The target is a PaaI family thioesterase from Chloroflexota.

Target sequence: MLRGMERHERTAQARFLDVNPFHRLLGVELLEQSPGHARLRLPAREELRGGVAGSLHGGVLSALADVACLAALQGLFDGRGRPAGTAELNISYLRPALGASIIAEARVLKHGRTLAVVDVDITDPDGRLVAKSRVSYAFRPA

Starting nanobody, numbered sequentially along the chain: DVQLQASGGGSVQAGGSLRLSCVASQNIDIFKDLGWYRQVPGSQRERVALIGWFYIKYAGSVEGRFTISRDNAKNSIYLQMNNLKPEDSAVYYCRAKGRGSYWGQGTQVTVSS

Predicted complex (target, then binder):
């Protein structure tokens, strides 16, 4: 029976996927998470490709950026504001995502009372920047 | 203040199942996490399960047997407890964590051999 890494990976993935059905649909894997930071992996399944040249669809990259934003903000929720959702997402597509997976790394730049600003880098397995996103996330009074 | 009401406790034989519920007096999406704790007389409360926006955590002794879930529309969290063992007997408390902690009243779970 597999013990260490595979069991740990399944537990982390189950915890992540059990919380949000859209994350389960995408197949997002949580690699690291701390207050204001997160790193996610997205395996490149055929259902997520655009069909031409085999790259991942740009909409998938923007979805991953949005998910990574939430993952980075999770540890900063403290009851002072009610999460209200993504207010704006900007993304630049810089390289085709042709590899077996992509990595999103999100860093919170500002966590204000009504707005958080999160920076997201999406890279291929070789560390090359595939997309760059800025996400604004809104809070309402509790 | 947030008020939490826990329910669903009872007596079952080992191997049985119970489902606990905890209803909050306001939206639960504002909390960093919510969870279930348990306590036997003479001991500190121990964490059983947590659920946040992006994570679920379980105590090692209950992983694989217990499932925490949430329903934001009903301001509720649940604990499905399967394959119960006598050592799971305790008073179970729900908790909402924000800037401070809000605790529900306990609900007794008793598992007999």
């Amino acid at each position: 029976m597999l013990r260490g890494m595979e069991r740990h990976e399944r537990t982390a993935q189950a915890r992540f996927l059990d919380v949000n059905p859209f994350h389960r649909l995408l197949g997002v894997e949580l690699l690291e998470q701390s207050p204001g930071h997160a790193r996610l992996r997205l395996p490149a399944r055929e259902e997520l490709r655009g069909g031409v040249a085999g790259s991942l669809h740009g909409g998938v990259l923007s979805a991953l950026a949005d998910v990574a934003c939430l993952a980075a903000l999770q540890g900063l929720f403290d009851g002072r504001g009610r999460p209200a959702g993504t207010a704006e997402l900007n993304i630049s597509y810089l390289r085709p995502a042709l590899g077996a997976s992509i990595i999103a790394e999100a860093r919170v730049l500002k966590h204000g009372r009504t707005l958080a600003v999160v920076d997201v880098d999406i890279t291929d397995p070789d560390g090359r920047l595939v997309a760059k996103s800025r996400v604004s996330y809104a809070f309402r009074p509790a | 203040d947030v008020q939490l009401q826990a329910s669903g406790g009872g007596s079952v034989q080992a191997g049985g199942s119970l489902r606990l519920s905890c209803v909050a007096s306001q939206n639960i999406d504002i909390f960093k996490d919510l969870g279930w704790y348990r306590q036997v007389p003479g001991s500190q409360r121990e964490r059983v399960a947590l659920i946040g926006w992006f994570y679920i955590k379980y105590a090692g002794s209950v992983e694989g047997r217990f499932t925490i879930s949430r329903d934001n529309a009903k301001n509720s969290i649940y604990l499905q407890m399967n394959n119960l063992k006598p050592e799971d007997s305790a008073v179970y408390y729900c908790r909402a964590k924000g800037r401070g902690s809000y605790w529900g009243q306990g609900t007794q779970v008793t598992v007999s051999s």

Every structure and every effect on binding described here was predicted by computation, not measured.

## Round 1: D29G and R99K

In the starting design, the first template, binder D29 in CDR1 formed a salt bridge with target R82. R99 in CDR3 shared a backbone hydrogen bond with target D78 and lay against D78 and the like-charged R80. Replacing both brought a predicted loss, and the template stayed. No reliable complex emerged. Losing the salt bridge is a plausible cause, though neither change was tested alone.

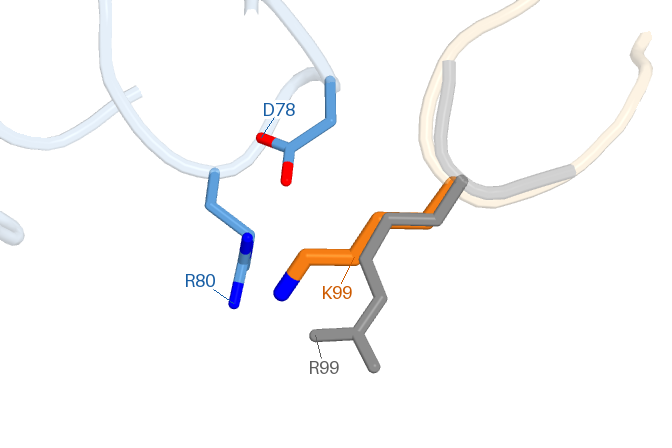
R99K overlaid on the earlier pose near target D78 and R80, with the old side chain gray, the new one orange and target residues blue. Dashes in these pictures mark polar contacts in a single prediction; the text goes by what most predictions agree on, which may be fewer bonds.

## Round 2: W53F and F54I

Both positions lie in CDR2 and hydrogen-bonded through their backbones to target Q74. W53 also touched target F77 and P83, while F54 sat among F16, H23, V67, L70 and A71. The variant ranked about level with the template and was not kept. F53 met L70, Q74 and F77, and I54 met F16, L30 and A71. Both hydrogen bonds disappeared, yet this largely nonpolar patch seemed to tolerate smaller hydrophobic residues.

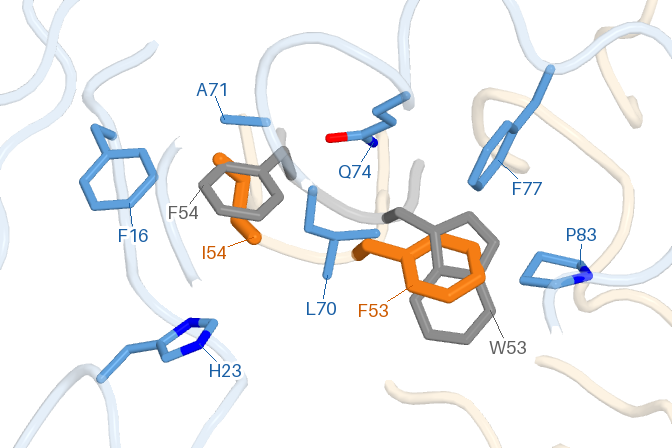
W53F and F54I beside target F16, H23, L70, A71, Q74, F77 and P83.

## Round 3: I30Q and W53H

Binder I30 in CDR1 made a backbone hydrogen bond with target G79 and rested on R82, while W53 covered Q74, F77 and P83. Computed binding went down with these changes. The variant had no dependable pose. Both replacements added polarity, which may have weakened hydrophobic packing.

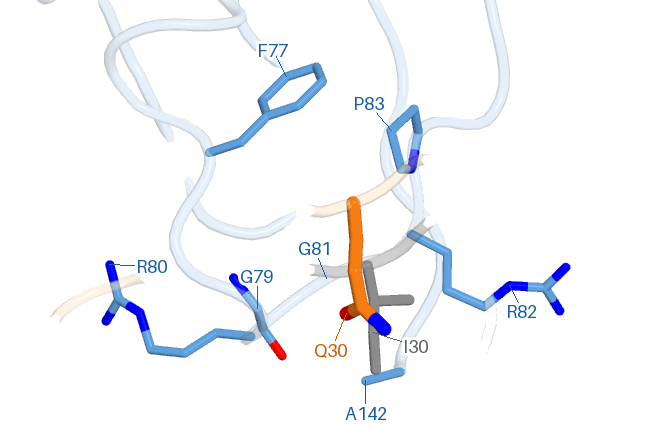
I30Q beside target F77, G79, R82 and P83.

## Round 4: W53S and R99P

These changes removed the binder's indole from target Q74, F77 and P83, and its arginine from D78 and R80. The pair scored below the template, with no convincing docking. Serine offers little nonpolar surface, and proline restricts the backbone and cannot donate a hydrogen bond, so either could have been responsible.

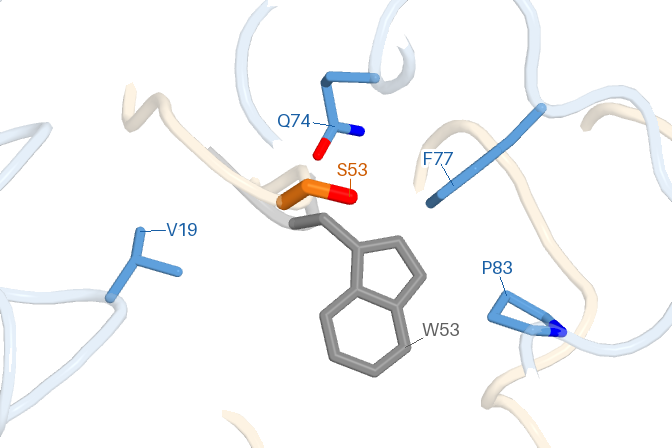
W53S overlaid on the earlier pose near target V19, Q74, F77 and P83.

## Round 5: I30G and F54V

Binder I30 had leaned on target G79 and R82, and F54 on the patch around helix residues L70 and A71. Shrinking both gave a predicted gain and a new template. G30 kept the backbone bond to G79, while V54 touched L17, L70 and A71 and still bonded to Q74. Elsewhere, binder N27 gained a hydrogen bond to R82, F31 reached G79, and Y55 reached Q33. Less bulk may have let both loops settle more comfortably, but the credit cannot be divided.

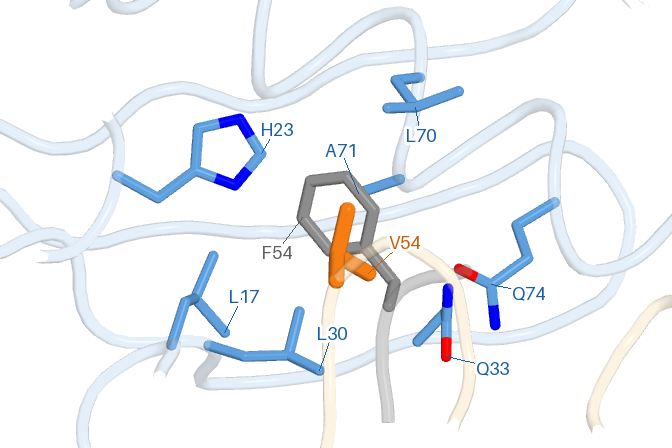
F54V beside target L17, L70, A71 and Q74.

## Round 6: N27Y and V54L

Binder N27 in CDR1 had hydrogen-bonded to target R82, and V54 had touched L17, L70 and A71. Predicted affinity was higher, and both changes were carried forward. Y27 lay against R82 without the hydrogen bond, while L54 packed against L17, L70, A71 and Q74 and made a backbone bond with L17. Binder Q26 gained a bond to the G79 backbone, although W53 lost its L70 contact and Q74 bond, and Y55 left Q33. An aromatic ring suits arginine's flat, charged end, and leucine reaches farther than valine, so either may have helped.

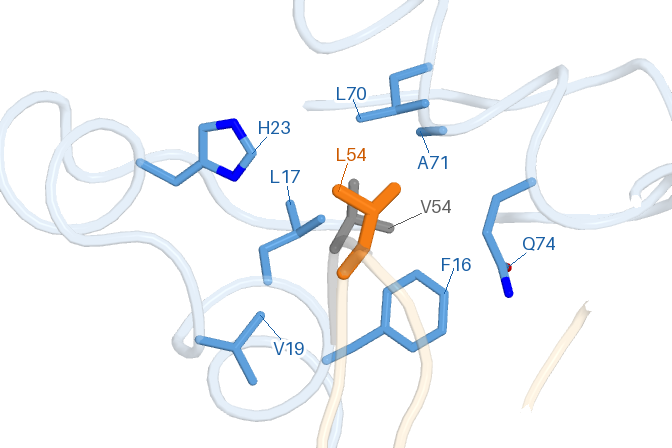
V54L beside target L17, L70, A71 and Q74.

## Round 7: G30R

Binder G30 held target G79 through a backbone hydrogen bond alone. With arginine there, the design ranked far worse. R30 kept that bond and added contacts with G79, R82 and A142, but binder Q26 lost its bond to G79. The side chain probably disturbed the loop's fit, and it also put a positive charge beside R82.

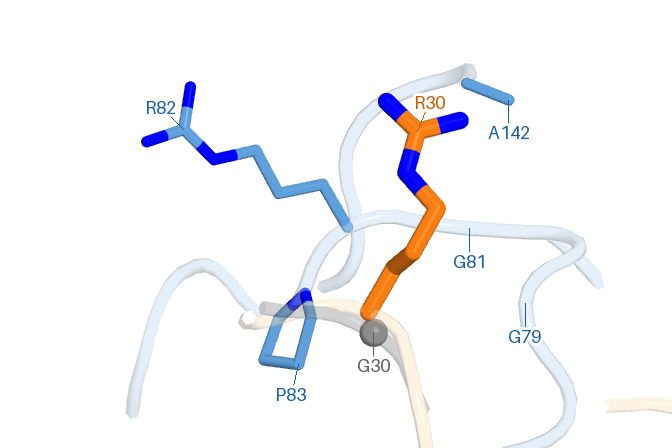
G30R beside target G79, R82, P83 and A142.

## Round 8: G30N and L54R

Binder G30 lay at target G79, and L54 against L17, L70, A71 and Q74. The result was a large predicted loss, with no credible pose. Burying a charge among nonpolar residues is costly, which makes R54 a likely cause, although adding a side chain at position 30 may have contributed.

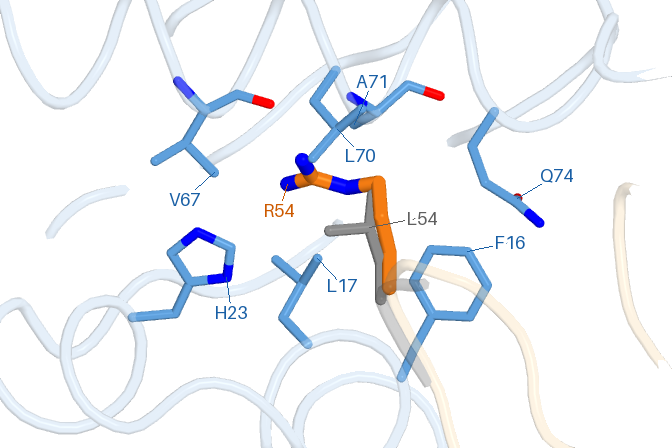
L54R overlaid on the earlier pose near target L17, H23, L70, A71 and Q74.

## Round 9: F31L

Binder F31 in CDR1 rested on target G79. The leucine variant scored below the template. L31 only grazed F77 and G79, and the bond from binder Q26 to G79 vanished again. A flat ring may cover the exposed backbone of a glycine better than a branched chain does.

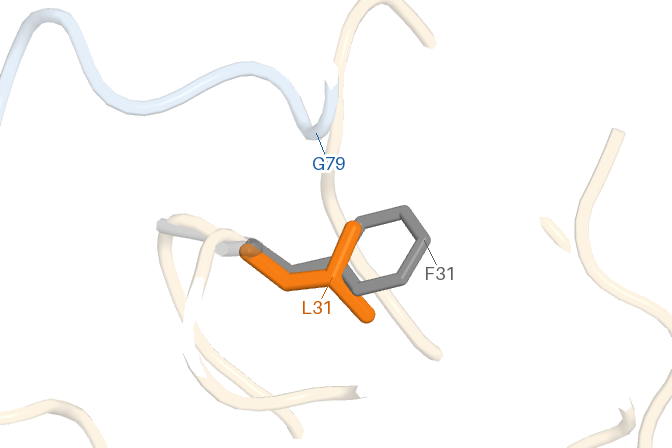
F31L beside target G79.

## Round 10: G30I and L54F

These changes restored two starting residues, replacing the binder's glycine at target G79 and its leucine at L17, L70 and A71. Computed binding fell sharply. I30 retained the G79 bond and touched R82, but binder Q26 lost its own G79 bond. F54 met H23, L30 and A71 without bonding to L17, which binder I56 now touched. As in round 5, the smaller pair of residues appeared to fit better.

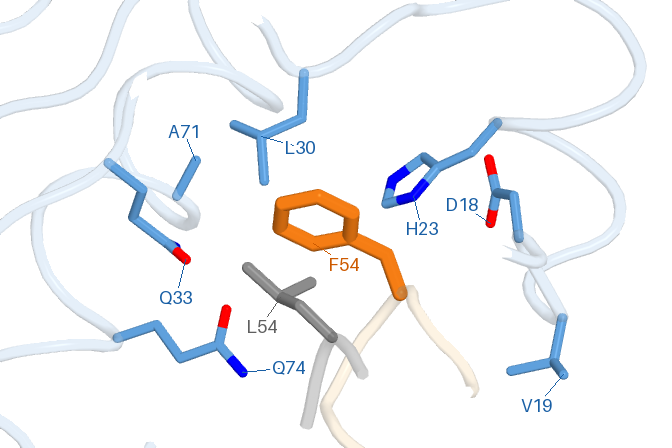
L54F beside target H23, L30, A71 and Q74.

## Round 11: Y27N and G98R

Binder Y27 lay against target R82, while G98 in CDR3 just brushed F77, D78 and G79. This variant ranked far worse and could not be placed reliably. Earlier templates had docked with N27, so suspicion falls more on R98, which may have crowded the target loop.

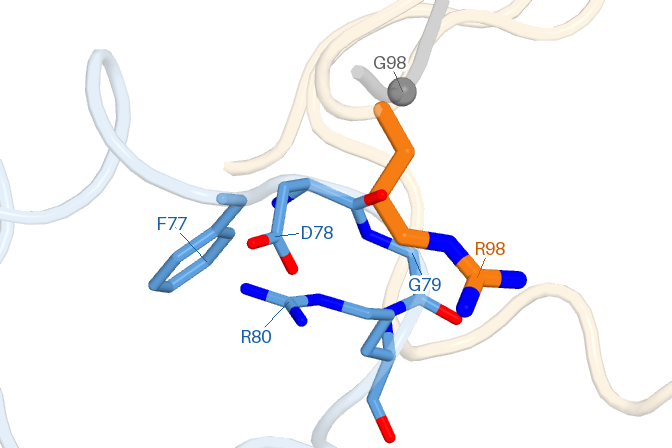
G98R overlaid on the earlier pose near target F77, D78, G79 and R80.

## Round 12: G98W

Only binder G98, at the edge of target F77, D78 and G79, was changed. Predicted affinity was much lower, and no trustworthy complex formed. The position probably lacks room for a large side chain, or CDR3 may need a backbone shape that glycine allows.

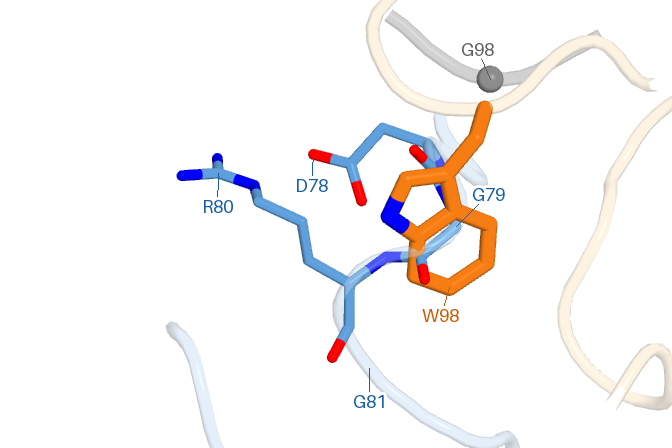
G98W overlaid on the earlier pose near target D78, G79, R80 and G81.

## Round 13: G52A

Binder G52 in CDR2 made only faint contact with target Q74. Computed binding went up, and the alanine joined the template. A52 merely skimmed V19 and Q74, so contacts do not explain the gain. Alanine may have steadied the loop.

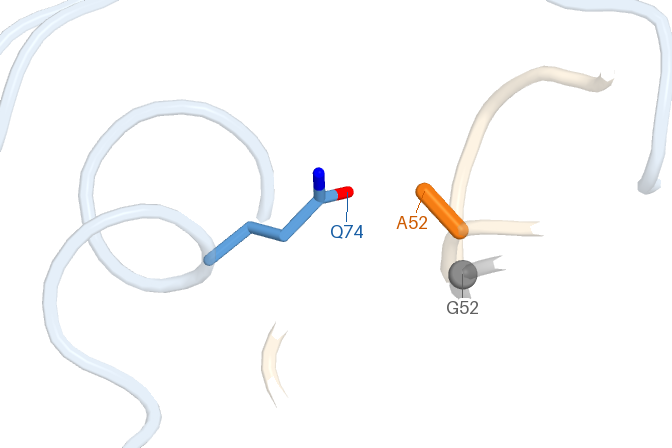
G52A beside target Q74.

## Round 14: L54K and G98Y

In this template, binder L54 touched target L70 and A71 and bonded through its backbone to Q74, while G98 lightly touched D78 and G79. A large predicted loss followed, with no well-defined pose. The variant combined two suspected liabilities, a charge at position 54 and bulk at position 98.

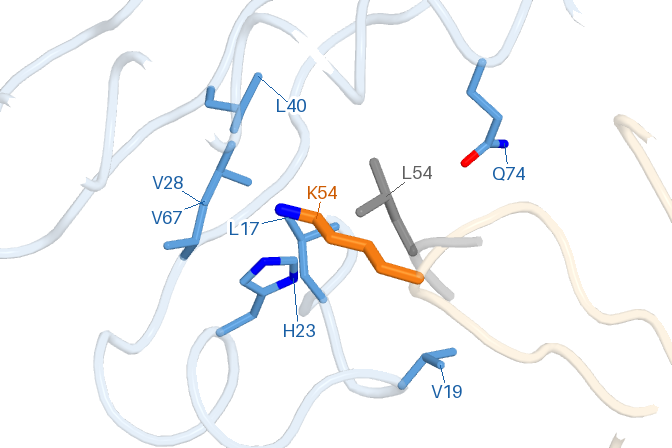
L54K overlaid on the earlier pose near target L17, V19, H23, V67 and Q74.

## Round 15: W53I and Y55W

In CDR2, binder W53 had covered target Q74, F77 and P83, and Y55 had touched R15 and L30. The pair scored above the template and was kept. I53 packed against L70 and Q74, while W55 lay on R15 and hydrogen-bonded to Q33 and Q74. Isoleucine preserved a nonpolar contact, and tryptophan offered a broad face to the arginine along with polar contacts, though neither change was isolated.

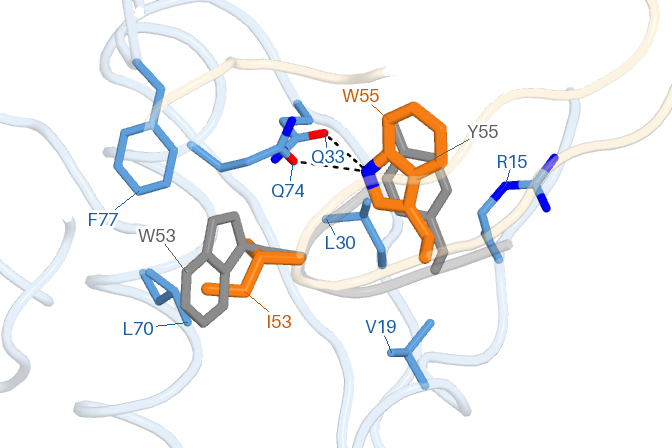
W53I and Y55W beside target R15, L30, Q33, L70, Q74 and F77.

## The final design

The round 15 design was the best overall, carrying N27Y, I30G, G52A, W53I, F54L and Y55W. It ranked far better than the start, and its interface was predicted with confidence.

Final sequence: DVQLQASGGGSVQAGGSLRLSCVASQYIDGFKDLGWYRQVPGSQRERVALIAILWIKYAGSVEGRFTISRDNAKNSIYLQMNNLKPEDSAVYYCRAKGRGSYWGQGTQVTVSS

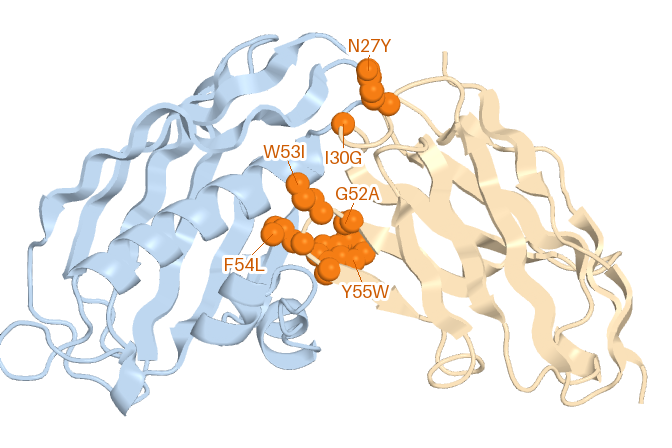
The final complex, with the target pale blue, the binder pale orange and side chains that differ from the start as orange spheres.

## What this target wants

Along the target stretch from D78 to P83, the predictions favor a close fit to the backbone. Binder Q26 and G30 hydrogen-bonded to G79, F31 covered it, and R99 bonded to D78. Glycine was preferred at positions 30 and 98, and phenylalanine over leucine at 31. Target R82 was met by the aromatic Y27 and the acidic D29, although neither was tested alone.

At the target helix bearing L70, A71 and Q74, the predictions favor medium-sized hydrophobic residues, I53 and L54, with alanine at 52. Beside them, the large aromatic W55 reached target R15, Q33 and Q74. The unchanged binder residues K32 and I56 completed the interface, at Q74 and V19 respectively.

The predictions argue against bulk at binder positions 30 and 98. They also disfavor polar residues at 53, positive charges at 54, and replacing D29 or R99, although those changes were only tried in pairs.